Student: One target arginine stands out, on a loop near the N-terminus, offering both a charge and a long side chain to lean on. It belongs to a PilZ domain-containing protein from Pseudomonadota, and the binder is a nanobody.

The target sequence is MKDTHRIEPREQVTLSLQLIGGGSGVIRDISASGLYFETDSEQQVGSLIDFEIELDTPGGPMKFKAQGQIVRIEPQGGRAGVGVKLLASRLVPVE

The starting nanobody is DVQLQASGGGSVQAGGSLRLSCVASQNIDGFLIMGWYRQVPGSQRERVALINKDNTGYAGSVEGRFTISRDNAKNSIYLQMNNLKPEDSAVYYCRALGSYDYWGQGTQVTVSS

A model of the two together, with the target as the first chain:
């Protein structure tokens, strides 16, 4: 464990996504081109998914609304790990 | 680790323009979102403009006057600030968000009447 006087230049962020057709997941990795999330919901490689991520940011929450294609699924201890290629997205404020 | 260097601030009269730059120490394709925030002393940082791959979002107070853009080849984002008002005076901070949350040191913008 790092000592209490060390300043961390970054903090790891835990994000969740909500699938438009129902279900949710915890995002483990995310970039401009893709993401990897864990979920209990059944998913299929090749499927298009629509989803939202709520971003808790200074100045109020934002939603990242996106469509992606599932490109990979792997077991994660009774859950599914799902790799997604981002196809389209937009940022909107939460009202 | 990742470093964000903001520059381009300065003093300008109301109605003027400035362009802010933020250079990341690594490829910005690794971030979901980058953006600009601003802070006046005694207040919380407020969101000014966000950008991901090809999408942008703006605070209502700056929409139509500010334009955010990115240049992946230079690992940079920019904020073009037109028709500046005294209420735009603040320290402007660059942010990059993905699996980690990174903040730059900030650059001062001062707009006089």
């Amino acid at each position: 464990m790092k000592d209490t006087h060390r300043i961390e230049p970054r903090e790891q962020v835990t994000l969740s996504l909500q699938l438009i057709g129902g279900g949710s997941g915890v995002i483990r990795d995310i970039s401009a081109s893709g993401l990897y999330f864990e979920t209990d919901s059944e998913q299929q490689v090749g499927s298009l998914i629509d989803f939202e991520i709520e971003l808790d940011t200074p100045g109020g929450p934002m939603k990242f609304k996106a469509q992606g294609q599932i490109v990979r699924i792997e077991p994660q201890g009774g859950r599914a790990g799902v790799g997604v290629k981002l196809l389209a997205s937009r940022l909107v404020p939460v009202e | 680790d990742v470093q964000l260097q903001a520059s381009g601030g300065g003093s300008v009269q109301a109605g003027g323009s400035l362009r802010l730059s933020c250079v990341a120490s690594q490829n910005i394709d690794g971030f979901l979102i980058m953006g600009w925030y601003r802070q006046v002393p005694g207040s919380q940082r407020e969101r000014v403009a966000l950008i991901n791959k090809d999408n942008t979002g703006y605070a209502g107070s700056v929409e139509g006057r500010f334009t955010i853009s990115r240049d992946n080849a230079k690992n940079s984002i920019y904020l073009q600030m037109n028709n500046l008002k005294p209420e735009d005076s603040a320290v402007y901070y660059c942010r990059a968000l993905g699996s980690y949350d990174y903040w730059g040191q900030g650059t001062q913008v001062t707009v006089s009447s």

How do they meet?

Tutor: That arginine, Arg10, forms a salt bridge with binder Asp1. CDR3 runs along target Glu11 to Val13, while CDR1, CDR2 and the framework reach hydrophobic residues such as target Met62, Phe64 and Leu91. Numbering is sequential along each chain, with no antibody scheme. All structures and binding effects here are computed, not measured.

Student: What happens with D29F/L50A/N52L?

Tutor: Predicted affinity is far lower, and no reliable pose emerges. In the parent sequence, CDR1's Asp29 makes a backbone hydrogen bond to target Ala32, while in CDR2 Leu50 rests on target Met62 and Leu91, and Asn52 bonds to target Ser89. Alanine offers less hydrophobic surface and leucine has no polar tip, so either could contribute.

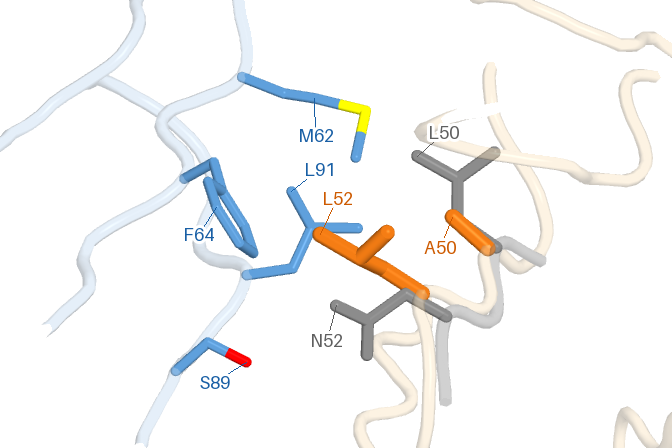
N52L and L50A near target Met62, Phe64, Ser89 and Leu91, with old side chains gray, new ones orange and target residues blue. Dashes in these pictures mark polar contacts in a single prediction; only those that persist from model to model count as bonds in the text.

Student: And L97A/Y100F/Y102R, in CDR3?

Tutor: This mutant ranks far worse, and its placement is uncertain. Binder Leu97 grazed target Val13 and Leu55, Tyr100 lay along target Arg10 to Gln12, and Tyr102 leaned on target Arg10. Facing that arginine with another may be unfavorable.

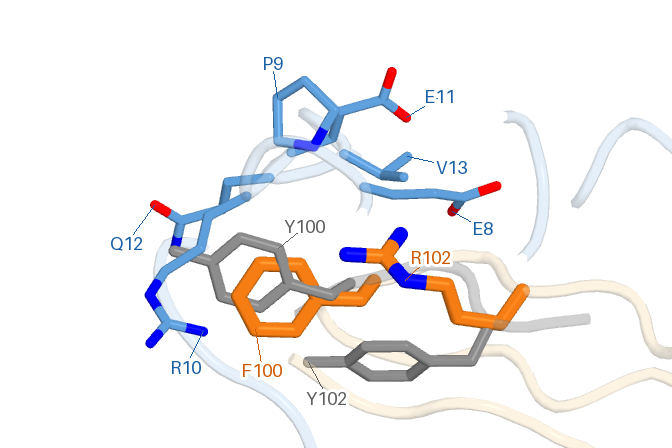
Y100F and Y102R beside target Glu8 through Val13.

Student: What about D101S alone?

Tutor: Predicted affinity is essentially unchanged. This CDR3 position bonds to target Glu11 backbone to backbone, which serine does as readily as aspartate. The parent sequence stays as it is.

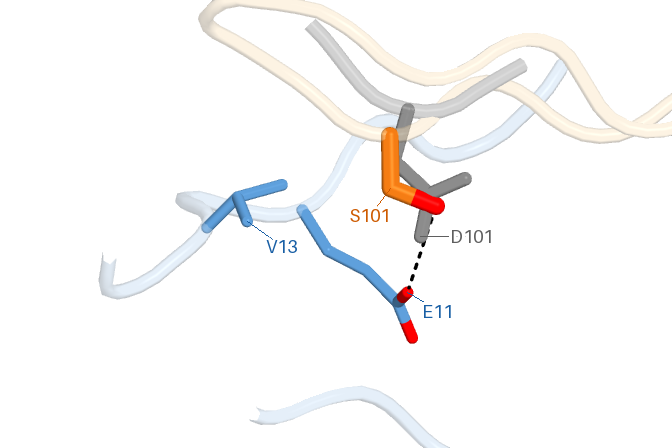
D101S with target Glu11 and Val13.

Student: How does D29N/L32A/L50E/R95Y fare?

Tutor: The modelled interaction gets much weaker, with no dependable pose. Binder Leu32 covered target Ile30 and Phe64, so alanine may leave a gap, and Glu50 brings charge to a greasy patch. The effects of changing binder Asp29, and Arg95 at the edge of target Thr57 and Pro58, can't be separated out.

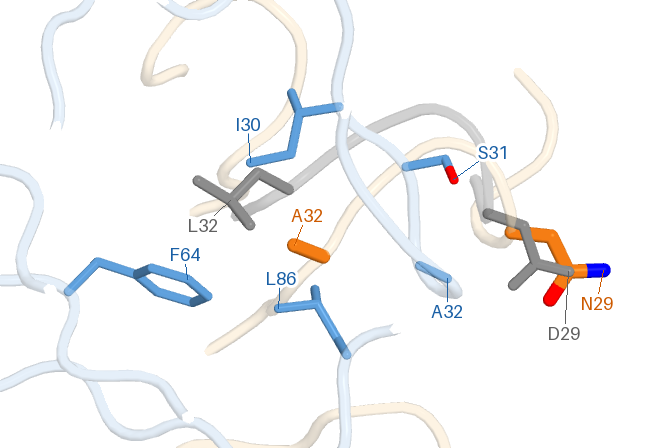
L32A and D29N near target Ile30, Ser31, Ala32, Phe64 and Leu86.

Student: What does G57Y do in CDR2?

Tutor: It is expected to help greatly. The glycine made no lasting contact, whereas tyrosine lies against target Met62 and Pro93, plausibly covering exposed hydrophobic surface with its ring. Binder Asn55 also gains a bond to the target's Leu91 backbone, though binder Arg47 loses one to target Pro58. This becomes the parent sequence.

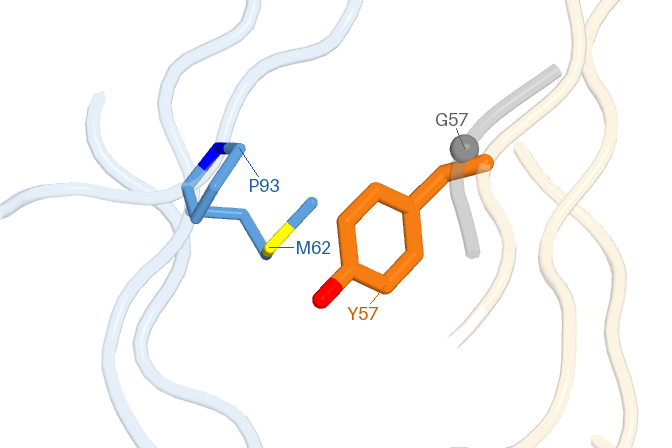
G57Y with target Met62 and Pro93.

Student: Where does D29A/N55V/G98F land?

Tutor: Far lower in predicted affinity, without a trustworthy pose. Binder Asp29 bonded to target Ala32, and Asn55 to the backbone of target Ser89 and Leu91. CDR3's Gly98 skimmed target Val13, Leu15 and Ile30, where phenylalanine might not fit, but no mutation is isolated.

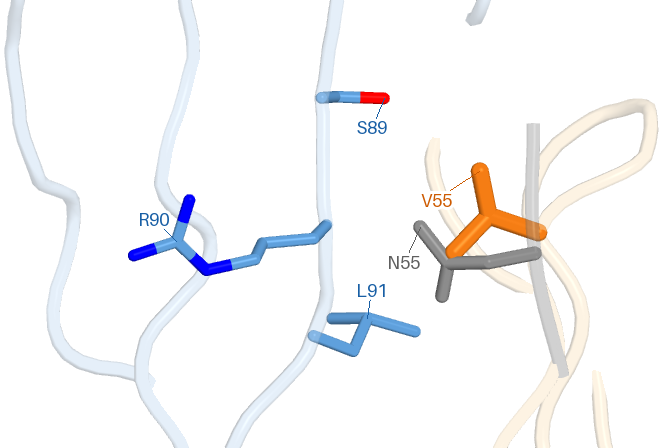
N55V beside target Ser89, Arg90 and Leu91.

Student: And F31R/I33D/D54K/Y57I?

Tutor: It ranks much worse, and the binder can't be placed with confidence. Binder Phe31 had a backbone bond to target Ala32, Ile33 touched target Leu91, and Asp54 bonded to target Ser89. Putting charge by that leucine could be costly, as could removing the ring from target Met62 and Pro93.

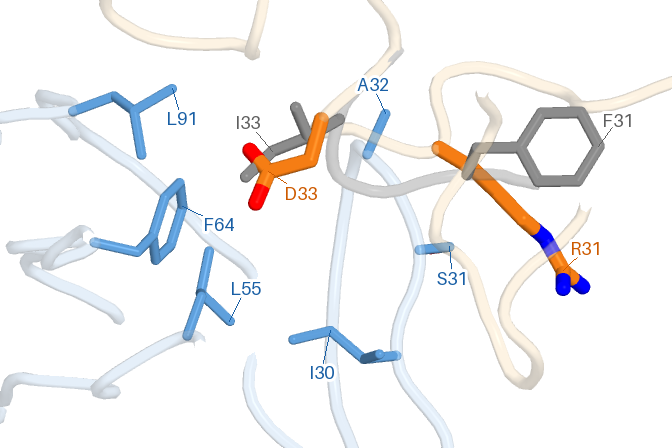
I33D and F31R, laid onto the earlier pose, near target Ile30, Ala32, Leu55, Phe64 and Leu91.

Student: Suppose we take F31L/I33L/D54S/N55D?

Tutor: That is expected to hurt badly. Binder residues 29 and 31 both lose their backbone bonds to target Ala32, and Leu33 meets target Leu55 instead of Leu91. Binder Ser54 and Asp55 give up their bonds to target Ser89. A few contacts appear elsewhere, but both CDR1 and CDR2 seem less well anchored.

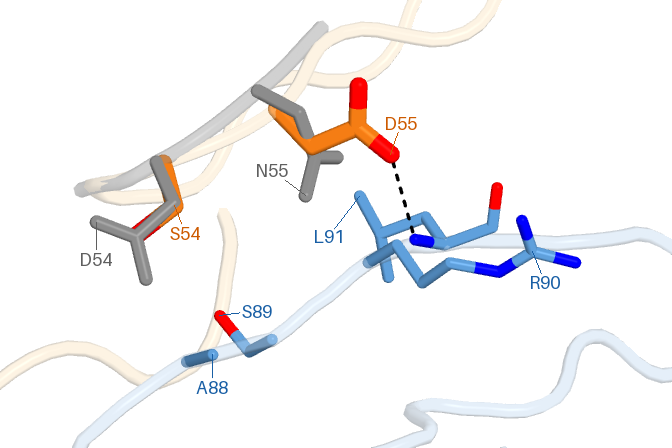
N55D and D54S beside target Ala88 through Leu91.

Student: What comes of N52H/N55V/S99T/Y100S?

Tutor: The modelled interaction gets stronger, making this the parent sequence. Binder His52 keeps the bond to target Ser89, adds one to the target's Ala32 backbone, and touches target Phe64; a polar ring suits that mixed surface. Binder Val55 trades hydrogen bonds for contact with target Ser89. In CDR3, Thr99 keeps bonds to target Val13 and Asp29 but loses the one to Ile30, and Ser100 gains a bond to target Gln12. The credit belongs to the set, though N55V is evidently tolerable here.

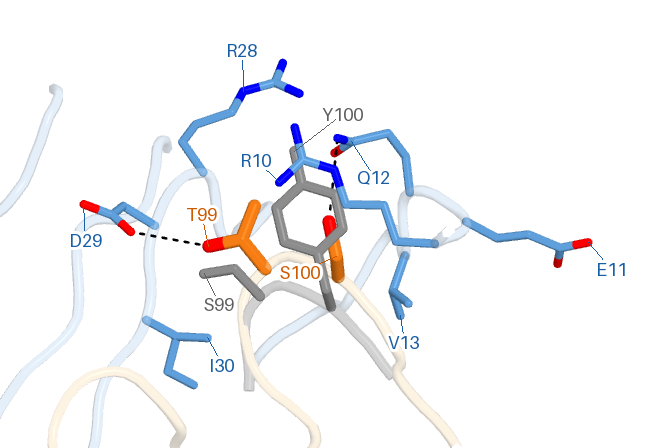
S99T and Y100S with target Arg10 through Val13 and Arg28 through Ile30.

Student: How about L32Y/R95L/Y102R?

Tutor: Predicted affinity is much lower, and the pose shifts. Binder Tyr32 leaves target Phe64 and reaches Val13, Leu15 and Leu55, perhaps too bulky for the leucine's seat. Binder Leu95 meets target Pro58, but Arg102 lets go of target Arg10, and His52 loses its bond to target Ser89.

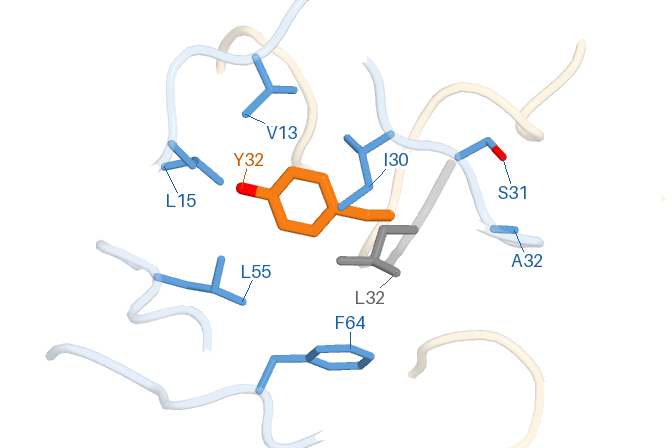
L32Y among target Val13, Leu15, Ile30, Leu55 and Phe64.

Student: And G30Q/L32F/G98D/Y102D?

Tutor: This ranks far worse too, again with a displaced binder. Its Phe32 keeps target Ile30 and Phe64 and adds Leu55, while Gln30 stays peripheral. Binder Asp98 loses glycine's light touch on hydrophobic target Leu15 and Ile30. Despite its opposite charge, binder Asp102 doesn't hold target Arg10 as tyrosine did.

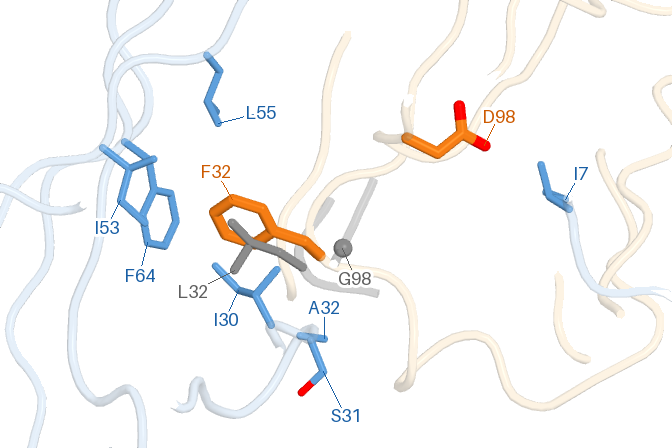
L32F and G98D near target Ile7, Ile30, Leu55 and Phe64.

Student: What is the prediction for H52M/V55L/T99Q?

Tutor: A much weaker modelled interaction, with no clear pose. Methionine can't reproduce the histidine's bonds to target Ala32 and Ser89. The longer binder Leu55 and Gln99 may also fit poorly by target Ser89 and Asp29, respectively.

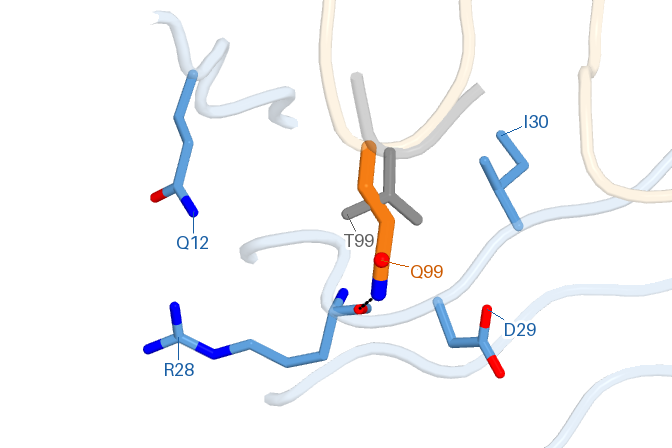
T99Q near target Gln12, Arg28, Asp29 and Ile30.

Student: What about I33W/H52L/Y102P?

Tutor: Expect it to hurt a great deal, with the binder docking differently. Its Trp33 lies on target Leu55, Thr57 and Pro58, away from the isoleucine's partners, Phe64 and Leu91. Binder Leu52 takes those up without histidine's hydrogen bonds, and Pro102 loses target Arg10. Added hydrophobic bulk apparently doesn't compensate.

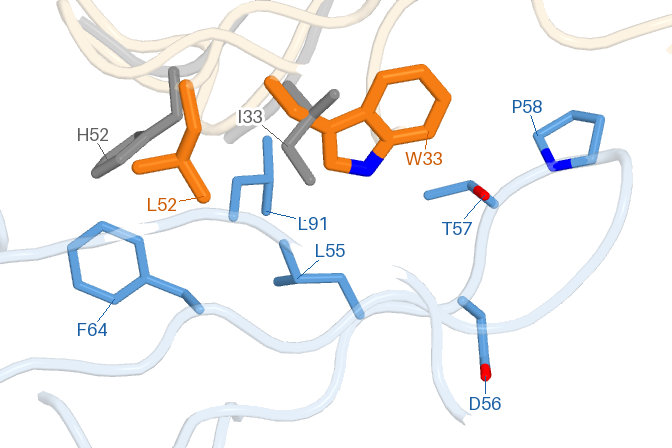
H52L and I33W, with the old binder laid onto the new pose, near target Leu55 through Pro58, Phe64 and Leu91.

Student: And H52M/V55E/R95T/D101G?

Tutor: Predicted affinity ends up far lower. Binder Met52 touches target Phe64, Arg90 and Leu91 but drops the bonds to Ala32 and Ser89, a plausible cost. Binder Glu55 rests on target Arg90 without a salt bridge, Thr95 meets target Met1, and Gly101 preserves the backbone bond to target Glu11.

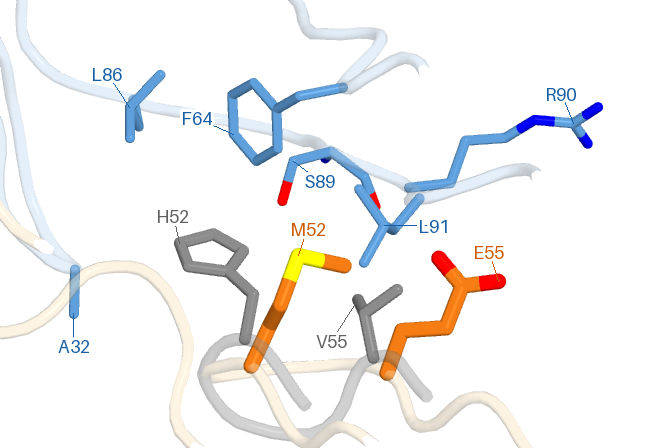
H52M and V55E near target Ala32, Phe64, Ser89, Arg90 and Leu91.

Student: How does G30R/I33V/D101S compare?

Tutor: It ranks better and becomes the parent sequence. The mutated positions explain little: binder Arg30 only brushes target Ile30 and Ser31, Val33 sits more loosely by target Phe64 and Leu91, and Ser101 keeps its backbone bond. Elsewhere, binder Arg95 gains a bond to the target's Asp56 backbone, and Arg47 and Lys53 settle on target Thr57 and Ser33, though Thr99 loses its bond to target Asp29. D101S alone was neutral earlier, hinting that the CDR1 mutations matter more.

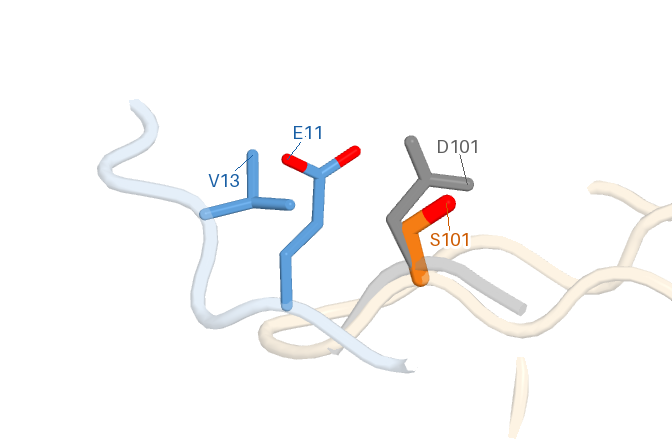
D101S with target Glu11 and Val13.

Student: What does V33M/H52D/Y57T give?

Tutor: A far weaker modelled interaction and no settled pose. The binder loses the rings that met target Phe64, Met62 and Pro93, and Asp52 brings charge to a partly hydrophobic spot. Binder Met33 also needs more room than valine near target Leu55 and Leu91.

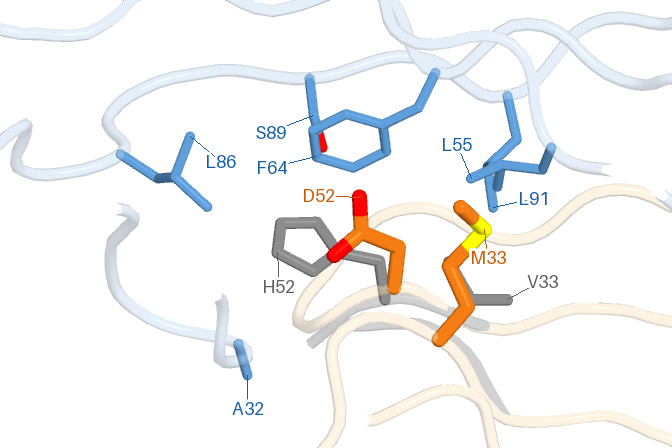
H52D and V33M, laid onto the earlier pose, near target Ala32, Leu55, Phe64, Ser89 and Leu91.

Student: And F31L by itself?

Tutor: It is expected to hurt. The backbone bond to target Ala32 survives, and binder Arg45 and Trp103 even gain contact with target Ile7, so the contacts don't explain this. Phenylalanine may support CDR1's shape.

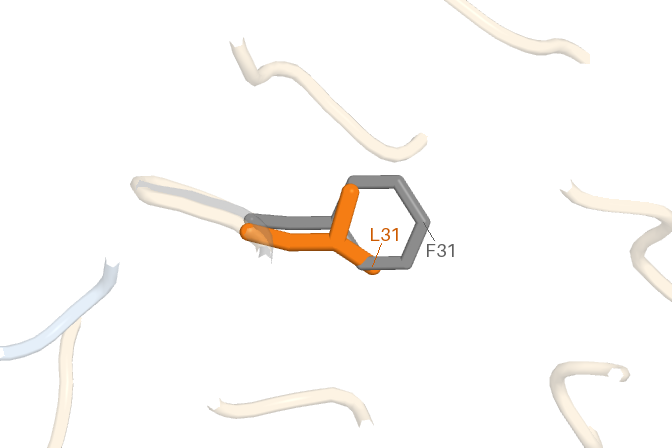
F31L, with no target residue close enough to be drawn.

Student: What about Y102G?

Tutor: Predicted affinity is lower. Glycine loses the tyrosine's contact with target Arg10, and binder Ser100 loses its bond to target Gln12, although Arg47 gains one to target Gly59. This suggests that an aromatic ring against the arginine helps seat CDR3.

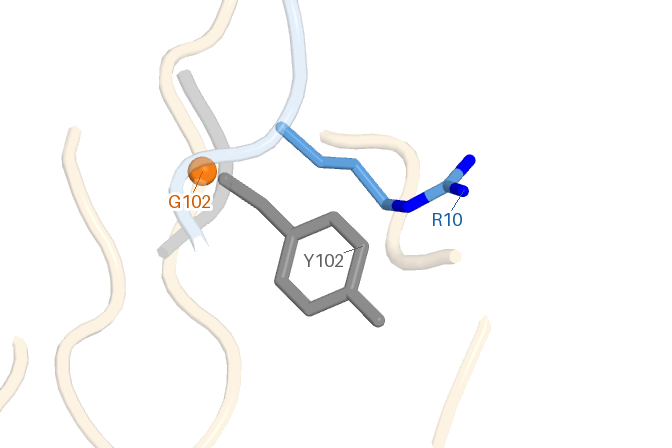
Y102G beside target Arg10.

Student: Which design comes out best overall?

Tutor: The one carrying G30R/I33V/N52H/N55V/G57Y/S99T/Y100S/D101S. It ranks far better than the start, with a confidently predicted interface.

Its sequence is DVQLQASGGGSVQAGGSLRLSCVASQNIDRFLVMGWYRQVPGSQRERVALIHKDVTYYAGSVEGRFTISRDNAKNSIYLQMNNLKPEDSAVYYCRALGTSSYWGQGTQVTVSS

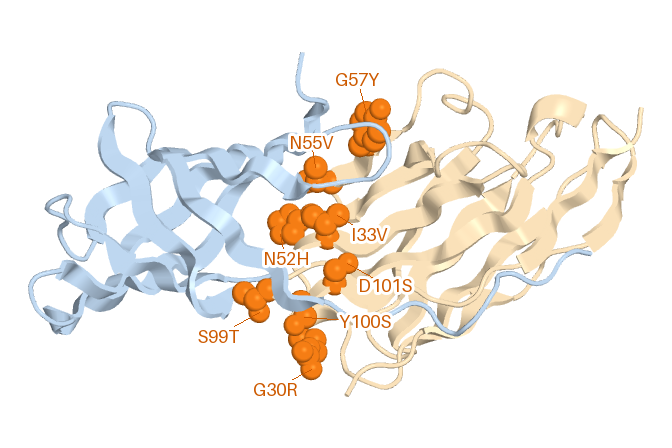
The final complex, with the target pale blue, the binder pale orange and side chains that differ from the start as orange spheres.

Student: So what does this target want from a binder?

Tutor: The predictions favor aromatic rings at binder position 57, over target Met62 and Pro93, and at 102, against target Arg10. Single mutations support both, as well as phenylalanine over leucine at 31. With less certainty, they favor histidine at binder 52, bridging target Ala32 and Ser89, leucine at 32 and 50 against the target's hydrophobic face, and valine or isoleucine at 33.

Backbone bonds persist in the best design, from binder 29 and 31 to target Ala32 and from 99 and 101 to target Val13 and Glu11, with small polar side chains at 99 to 101. The framework contributes too: Asp1 pairs with target Arg10, while Tyr37, Arg47 and Trp103 hold the target loop around Pro58.

The predictions argue against extra bulk at binder 32 or 33, acidic residues facing the hydrophobic patch, and purely greasy side chains at 52, though those warnings all come from combined mutations.